Mutating a minibinder against an Hpt domain-containing protein

The target was an Hpt domain-containing protein from Undibacterium.

Target sequence: MPAFNYAAALQAADPEIIDIMAAPFLAALPQYLQDIETAASEQRHSDLRRHAHTLKGLAGNFGAEPIVSLSHTIEELGKQEQSAEAQPLLTTLKNELREFITVLSASA

Starting binder sequence: SSHRIFKKILRNLNPDNFTALYLALKVFIRRMPGLSPEEKDILIKGLKSKRNKFEDIMFDDDDDEEEKEEELEEIAEEFVEIFKFVIKKNSQ

Computed backbone of the complex, before any changes:
Amino acid sequence: MPAFNYAAALQAADPEIIDIMAAPFLAALPQYLQDIETAASEQRHSDLRRHAHTLKGLAGNFGAEPIVSLSHTIEELGKQEQSAEAQPLLTTLKNELREFITVLSASA
Amino acid sequence: SSHRIFKKILRNLNPDNFTALYLALKVFIRRMPGLSPEEKDILIKGLKSKRNKFEDIMFDDDDDEEEKEEELEEIAEEFVEIFKFVIKKNSQ
Repeated sequence: MPAFNYAAALQAADPEIIDIMAAPFLAALPQYLQDIETAASEQRHSDLRRHAHTLKGLAGNFGAEPIVSLSHTIEELGKQEQSAEAQPLLTTLKNELREFITVLSASA
Repeated sequence: SSHRIFKKILRNLNPDNFTALYLALKVFIRRMPGLSPEEKDILIKGLKSKRNKFEDIMFDDDDDEEEKEEELEEIAEEFVEIFKFVIKKNSQ
């Protein structure tokens, strides 16, 4: 499957939103990822739902659709008390985040 | 122009994403020249508390959605009032 073009998504996004949100997002991201990983590992369903919801909203500001989609799925798994099923998605999420961070950092 | 940028953030941040607004306001508060470190800490802690309360209500399985929506609106209005204060102070 073709890789998502994060650079094109950022070019289409609102540049004023990117200017304000890029630095806070990059600074907070390690903690959000840690929170998602911990909640999935410990099957903390409500926490997983909350943390995934937060990442979904933050990523949406940048048009980062693969991260939005993955976060939405993880949020739903938390809501359905199926948090263990989020574990396989975390590797994909981390890979997408790594790629997005590289592009966002270069444009900021 | 700061008002315009924050209005754009509010339109793109729905009630489901108060954390983004909280993070943006925290940055602006930390940069404010007219507040002591103690005043900044009080504002940031207050915003964090409102964000946490908003999330607690949002993700509560309460059946009364009308009351839930009212509580969420009240917290959002309090957040907007702090936002207006920060913008006004930062433009001085």

All structures and changes in binding described here were computed, not measured.

Round 1 tried K8M/E55Y on the starting binder. K8, in helix 1, formed salt bridges with target D14 and E16, while E55, in helix 3, grazed target R50 and T54. Predicted binding was weaker, and the variant had no reliable pose. Losing a positive charge beside two acidic residues may have contributed.

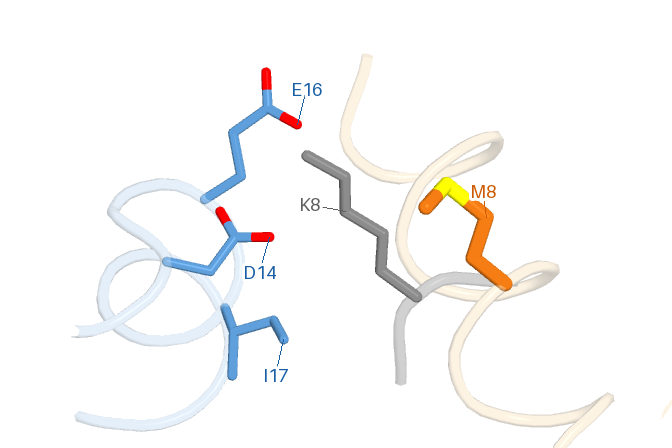
Binder K8M beside target D14, E16 and I17, with the old side chain gray, the new one orange and target residues blue. Here and below, any dashes link polar atoms that lie close in one sampled model; the discussion ignores those that don't recur across predictions.

Round 2 made A20M/M58Y/F59E. A20, in helix 2, lightly touched target M21, L58 and N61. In helix 3, M58 brushed target H53, and F59 rested against target R49, R50 and H53. The set was expected to hurt. With no trustworthy pose, crowding at position 20 and loss of nonpolar packing at 59 were only possible explanations.

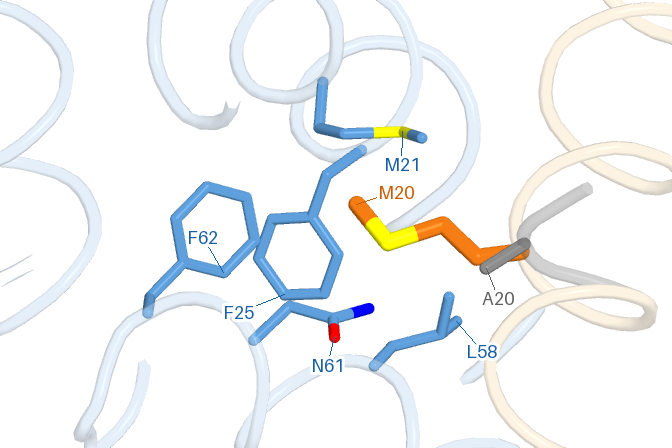
Binder A20M near target M21, L58 and N61.

Round 3 tested A20G/F28L, changing the same alanine and a helix 2 phenylalanine with no lasting target contact. Predicted binding was stronger, and this became the running best. G20 kept the alanine's light contacts, L28 packed against target I20, and binder R31 gained a salt bridge to target D19. The new hydrophobic contact plausibly helped, although neither mutation was tested alone.

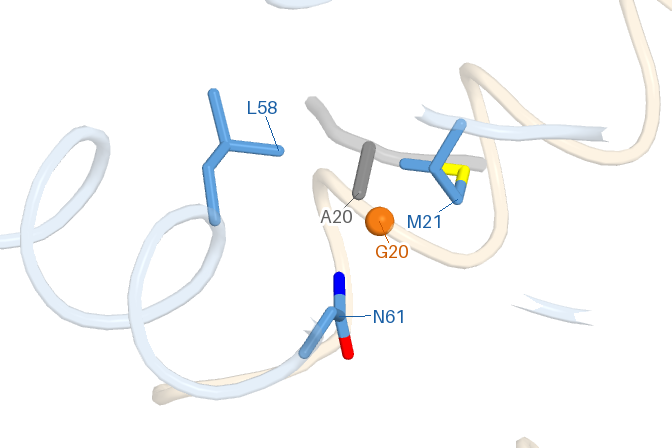
Binder A20G near target M21, L58 and N61.

Round 4 introduced P15L/L28F/D56Q. Loop residue P15 had no consistent partner, L28 lay against target I20, and D56 in helix 3 paired with target R50. Predicted binding fell sharply, leaving no dependable pose. Undoing the leucine contact while neutralizing a salt bridge may have weakened two parts of the interface at once.

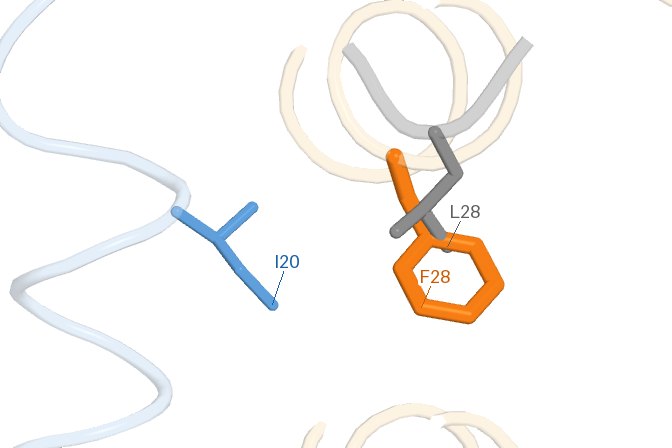
Binder L28F beside target I20.

Round 5 applied K8H/T19G/L28V. K8 bridged to target D14 and E16, T19 in helix 2 packed against target T54, and L28 met target I20. The variant was predicted to bind more weakly. H8 packed against target I17 without the salt bridges, G19 lost contact, and V28 scarcely reached target I20. These losses apparently outweighed new packing between binder A24 and target M21.

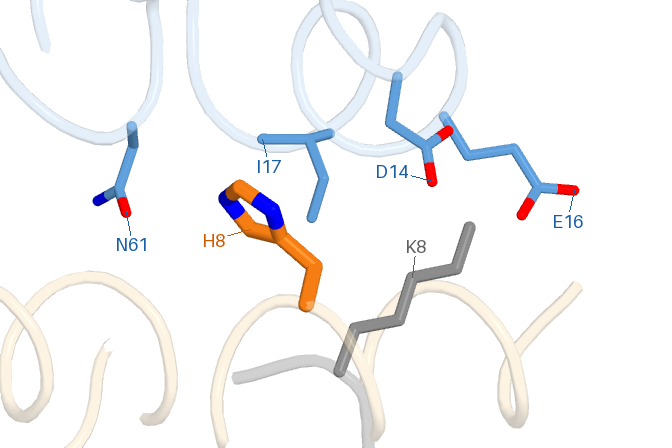
Binder K8H with target D14, E16, I17 and N61.

Round 6 paired R30E/E55I. R30, in helix 2, had no stable target contact, and E55 skimmed target R50 and T54. The pair was expected to hurt considerably and gave no reliable pose. The sparse original contacts did not explain so large an effect.

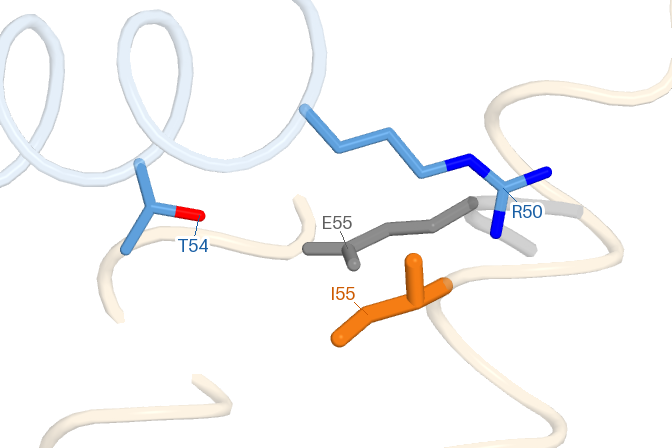
Binder E55I beside target R50 and T54.

Round 7 tried P15N/E55L/F59L. P15 had no regular partner, E55 sat at the edge of target R50 and T54, and F59 lay against target R49, R50 and H53. Predicted binding was much weaker. The binder could not be placed with confidence, so the cause remained unclear, though removing proline may have loosened the loop.

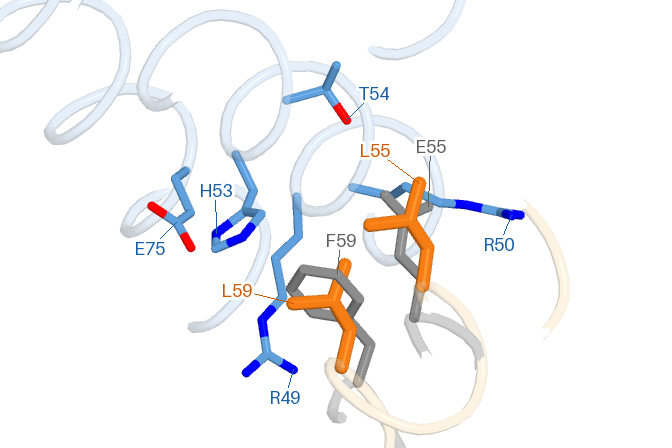
Binder F59L and E55L with target R49, R50, H53 and T54.

Round 8 made T19F/V27M/M58D. T19 contacted target T54, V27 in helix 2 packed against target I20 and P24, and M58 grazed target R49 and H53. A large loss of binding was predicted. No credible pose emerged to show which mutation was responsible.

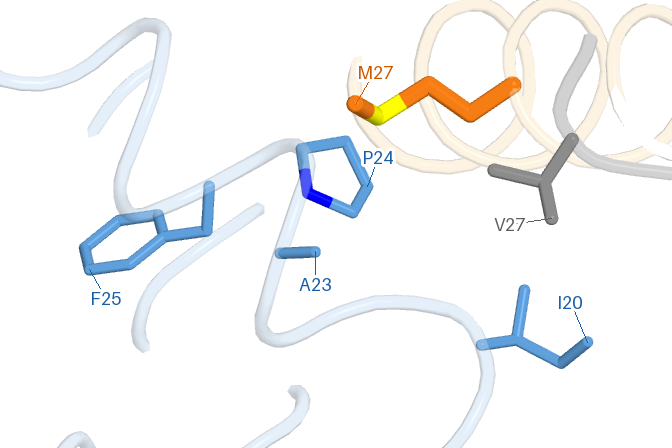
Binder V27M, overlaid on the earlier design's pose, with target I20, A23, P24 and F25.

Round 9 tested K8D/D16L/E55R. K8 paired with target D14 and E16, loop residue D16 brushed target H53, and E55 lay near target R50 and T54. These mutations were expected to hurt badly, and the pose was uncertain. Repulsion was a reasonable suspect, since both charge reversals would put like charges together.

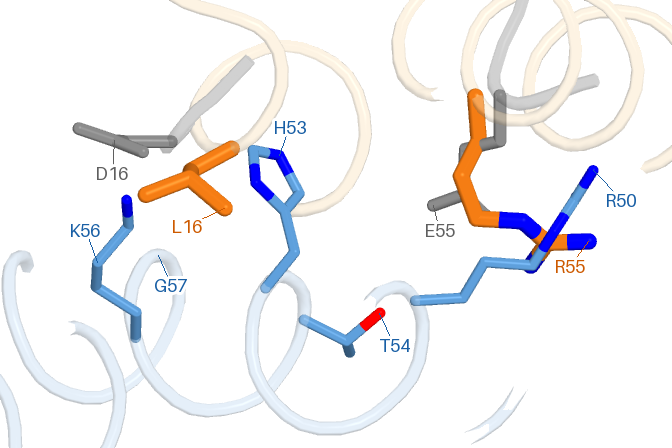
Binder D16L and E55R, overlaid on the earlier design's pose, with target R50, H53, T54 and G57.

Round 10 introduced R4I/K8T/F59I. In helix 1, R4 formed a salt bridge with target E16, as did K8 with target D14 and E16. F59 packed against target R49, R50 and H53. Predicted binding dropped steeply, with no reliable pose. Stripping both positive charges probably cost helix 1 its attraction to the acidic patch.

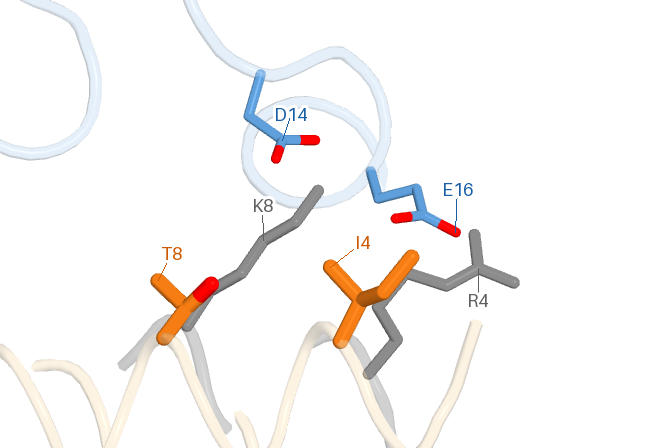
Binder K8T and R4I, overlaid on the earlier design's pose, with target D14 and E16.

Round 11 applied T19I/V27Y/A76I. T19 touched target T54, V27 met target I20 and P24, and A76 in helix 4 had no steady partner. The set was expected to help and became the running best. I19 packed against target H53 as well as T54, Y27 rested on target P24, and I76 stayed out of contact. Binder G20 gained a backbone hydrogen bond to target N61, and binder A24 met target M21. These gains may have outweighed the loss of salt bridges from binder R31 and D56.

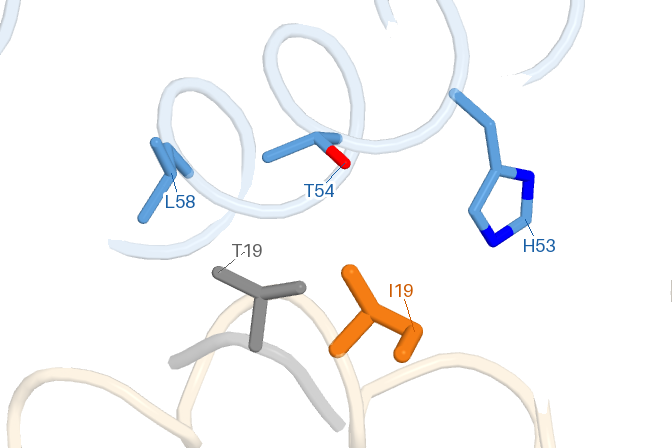
Binder T19I beside target H53, T54 and L58.

Round 12 tried K8L/F59L/D61A. K8 bridged to target D14 and E16, F59 lay against target R49, R50 and H53, and loop residue D61 paired with target R49. Predicted binding was far weaker. L8 packed against target I20, L59 kept the phenylalanine's partners and added a backbone hydrogen bond to target R49, and A61 lost contact. The missing salt bridges seemed the likeliest cause.

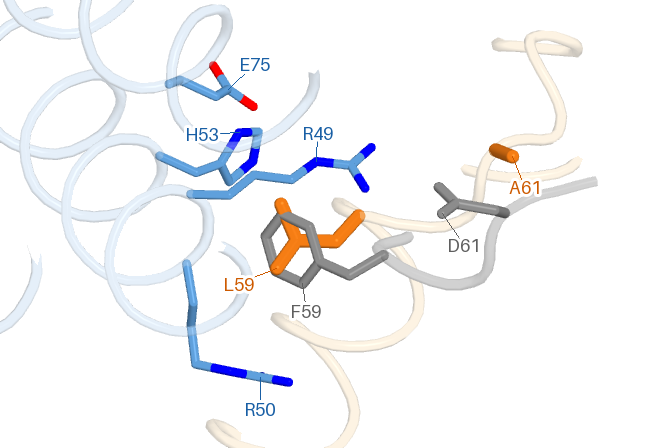
Binder F59L and D61A with target R49, R50, H53 and E75.

Round 13 made E55I/F59L, where E55 had only brushed target R50 and F59 had packed against target R49, R50 and H53. Binding was predicted to weaken. I55 packed against target R50, while L59 made a backbone hydrogen bond to target R49. Neither L59 nor binder M58 now packed against target H53, which may have offset the gains.

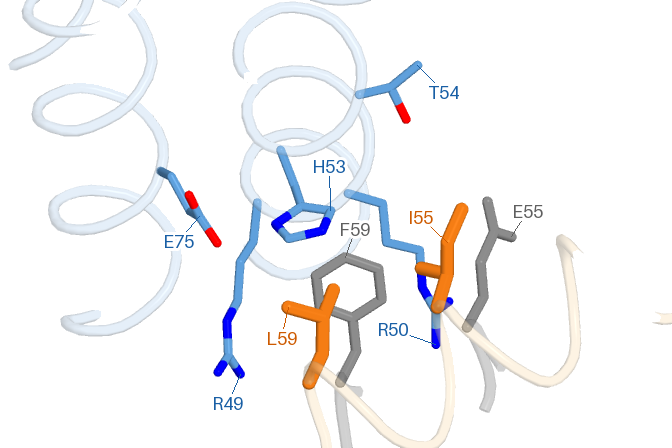
Binder F59L and E55I with target R49, R50, H53 and T54.

Round 14 tested R4Q/K8E/L23F. R4 paired with target E16, K8 with target D14 and E16, and L23 in helix 2 rested on target P24. The combination was expected to hurt greatly. Q4 and E8 lost their contacts, and F23 packed against target Y32 and T54 instead. The result again suggested that the acidic patch needed positive partners.

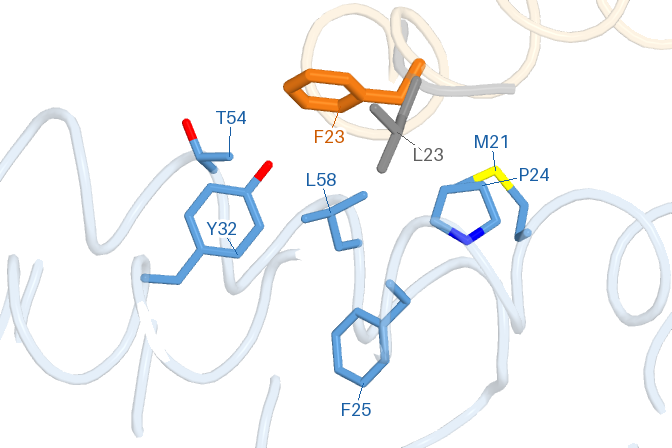
Binder L23F among target P24, Y32, T54 and L58.

Round 15 introduced I5F/R51L/E55L. I5, in helix 1, packed against target I20, while R51 and E55 in helix 3 grazed target T54 and R50, respectively. Much weaker binding was predicted. Without a dependable pose, the contacts offered no clear explanation.

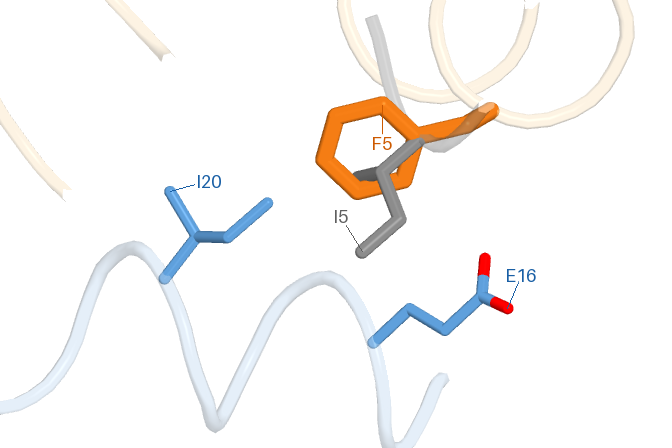
Binder I5F beside target E16 and I20.

Round 16 applied I5K/E55I/F59L. I5 lay against target I20, E55 skimmed target R50, and F59 contacted target R49, R50 and H53. Predicted binding strengthened, making this the running best. K5 packed against target E16, D19 and I20 and formed a salt bridge with that aspartate. I55 met target R50, and L59 kept the phenylalanine's partners while adding a backbone hydrogen bond to target R49. Only I5K separated this variant from that of round 13, so it made the difference in this background. Lysine probably suited the site because its carbon chain could pack while its charged tip reached an acid.

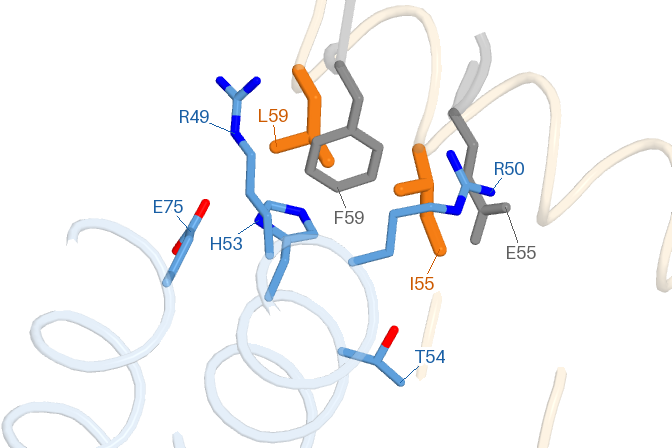
Binder F59L and E55I with target R49, R50, H53 and T54.

Round 17 tried D16Q/M58F. D16 packed against target G57 and made a backbone hydrogen bond to target N61, while M58 lightly touched target H53. The pair was expected to hurt severely and yielded no trustworthy pose. Disturbed loop contacts or a poorly fitting ring at position 58 could have been responsible.

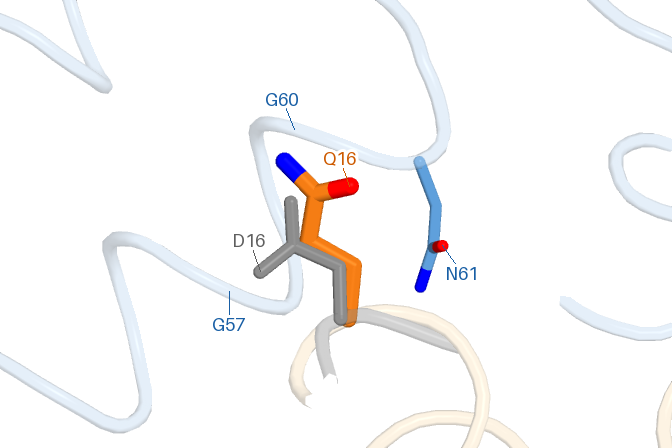
Binder D16Q near target G57, G60 and N61.

Round 18 made M58E/E74K. M58 grazed target H53, and E74 in helix 4 had no lasting target contact. Predicted binding was stronger, and both mutations were kept. E58 packed against target H53 and hydrogen-bonded to it, while K74 stayed out of contact. Helix 1 also changed partners: K5 lost its packing, K8 engaged target D19 and I20, and binder R11 bridged to target E16. The new hydrogen bond was a plausible reason for the gain, but an indirect effect of E74K could not be excluded.

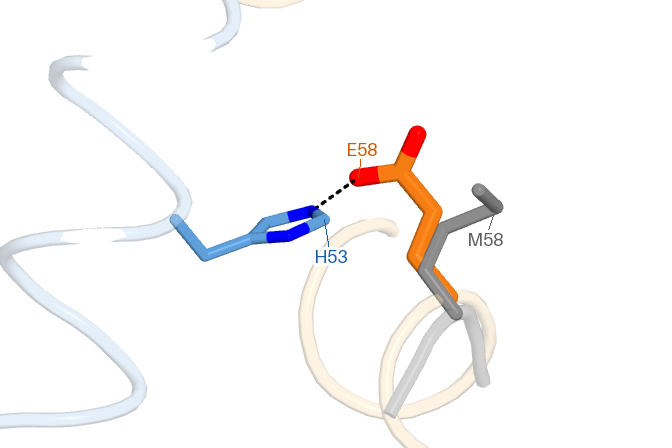
Binder M58E beside target H53.

The round 18 design was the best overall, with a confidently modelled interface and much stronger predicted binding than the start. It carried I5K/T19I/A20G/V27Y/F28L/E55I/M58E/F59L/E74K/A76I.

Final binder sequence: SSHRKFKKILRNLNPDNFIGLYLALKYLIRRMPGLSPEEKDILIKGLKSKRNKFIDIELDDDDDEEEKEEELEKIIEEFVEIFKFVIKKNSQ

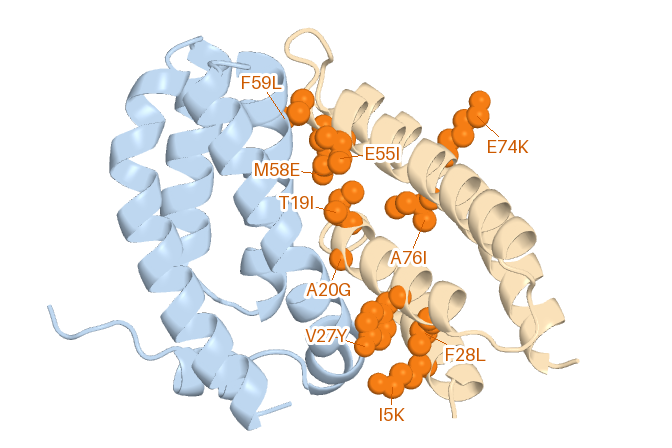
The whole final complex, with the target pale blue, the binder pale orange and side chains that differ from the start as orange spheres.

The predictions favored a binder with a positive patch, a nonpolar middle and an acidic patch. In helix 1, they favored long basic side chains, with K8 and R11 pairing with target D19 and E16, supported by a hydrogen bond from binder N12 to target E16. Lysine at position 5 was expected to help when introduced, although it was not among the final contacts. The middle called for hydrophobic or aromatic side chains: binder I9 and L21 covered target I20, with L21 also reaching target M21, while binder L23 and Y27 packed around target P24.

Opposite target R49, R50 and H53, the predictions favored mixing nonpolar packing with acids. Binder I55 and L59 supplied the packing, though that pair was expected to help only when joined by I5K. Binder D56 paired with target R50, binder E58 hydrogen-bonded to target H53, and binder D61 bridged to target R49 and K79.

The clearest thing to avoid was removing or reversing these complementary charges. Every variant that replaced binder R4, K8, D56 or D61 had weaker predicted binding, as did those that altered loop residues P15 or D16 or put an aromatic ring at position 58. Those mutations always came with others, so they were warning signs rather than isolated causes.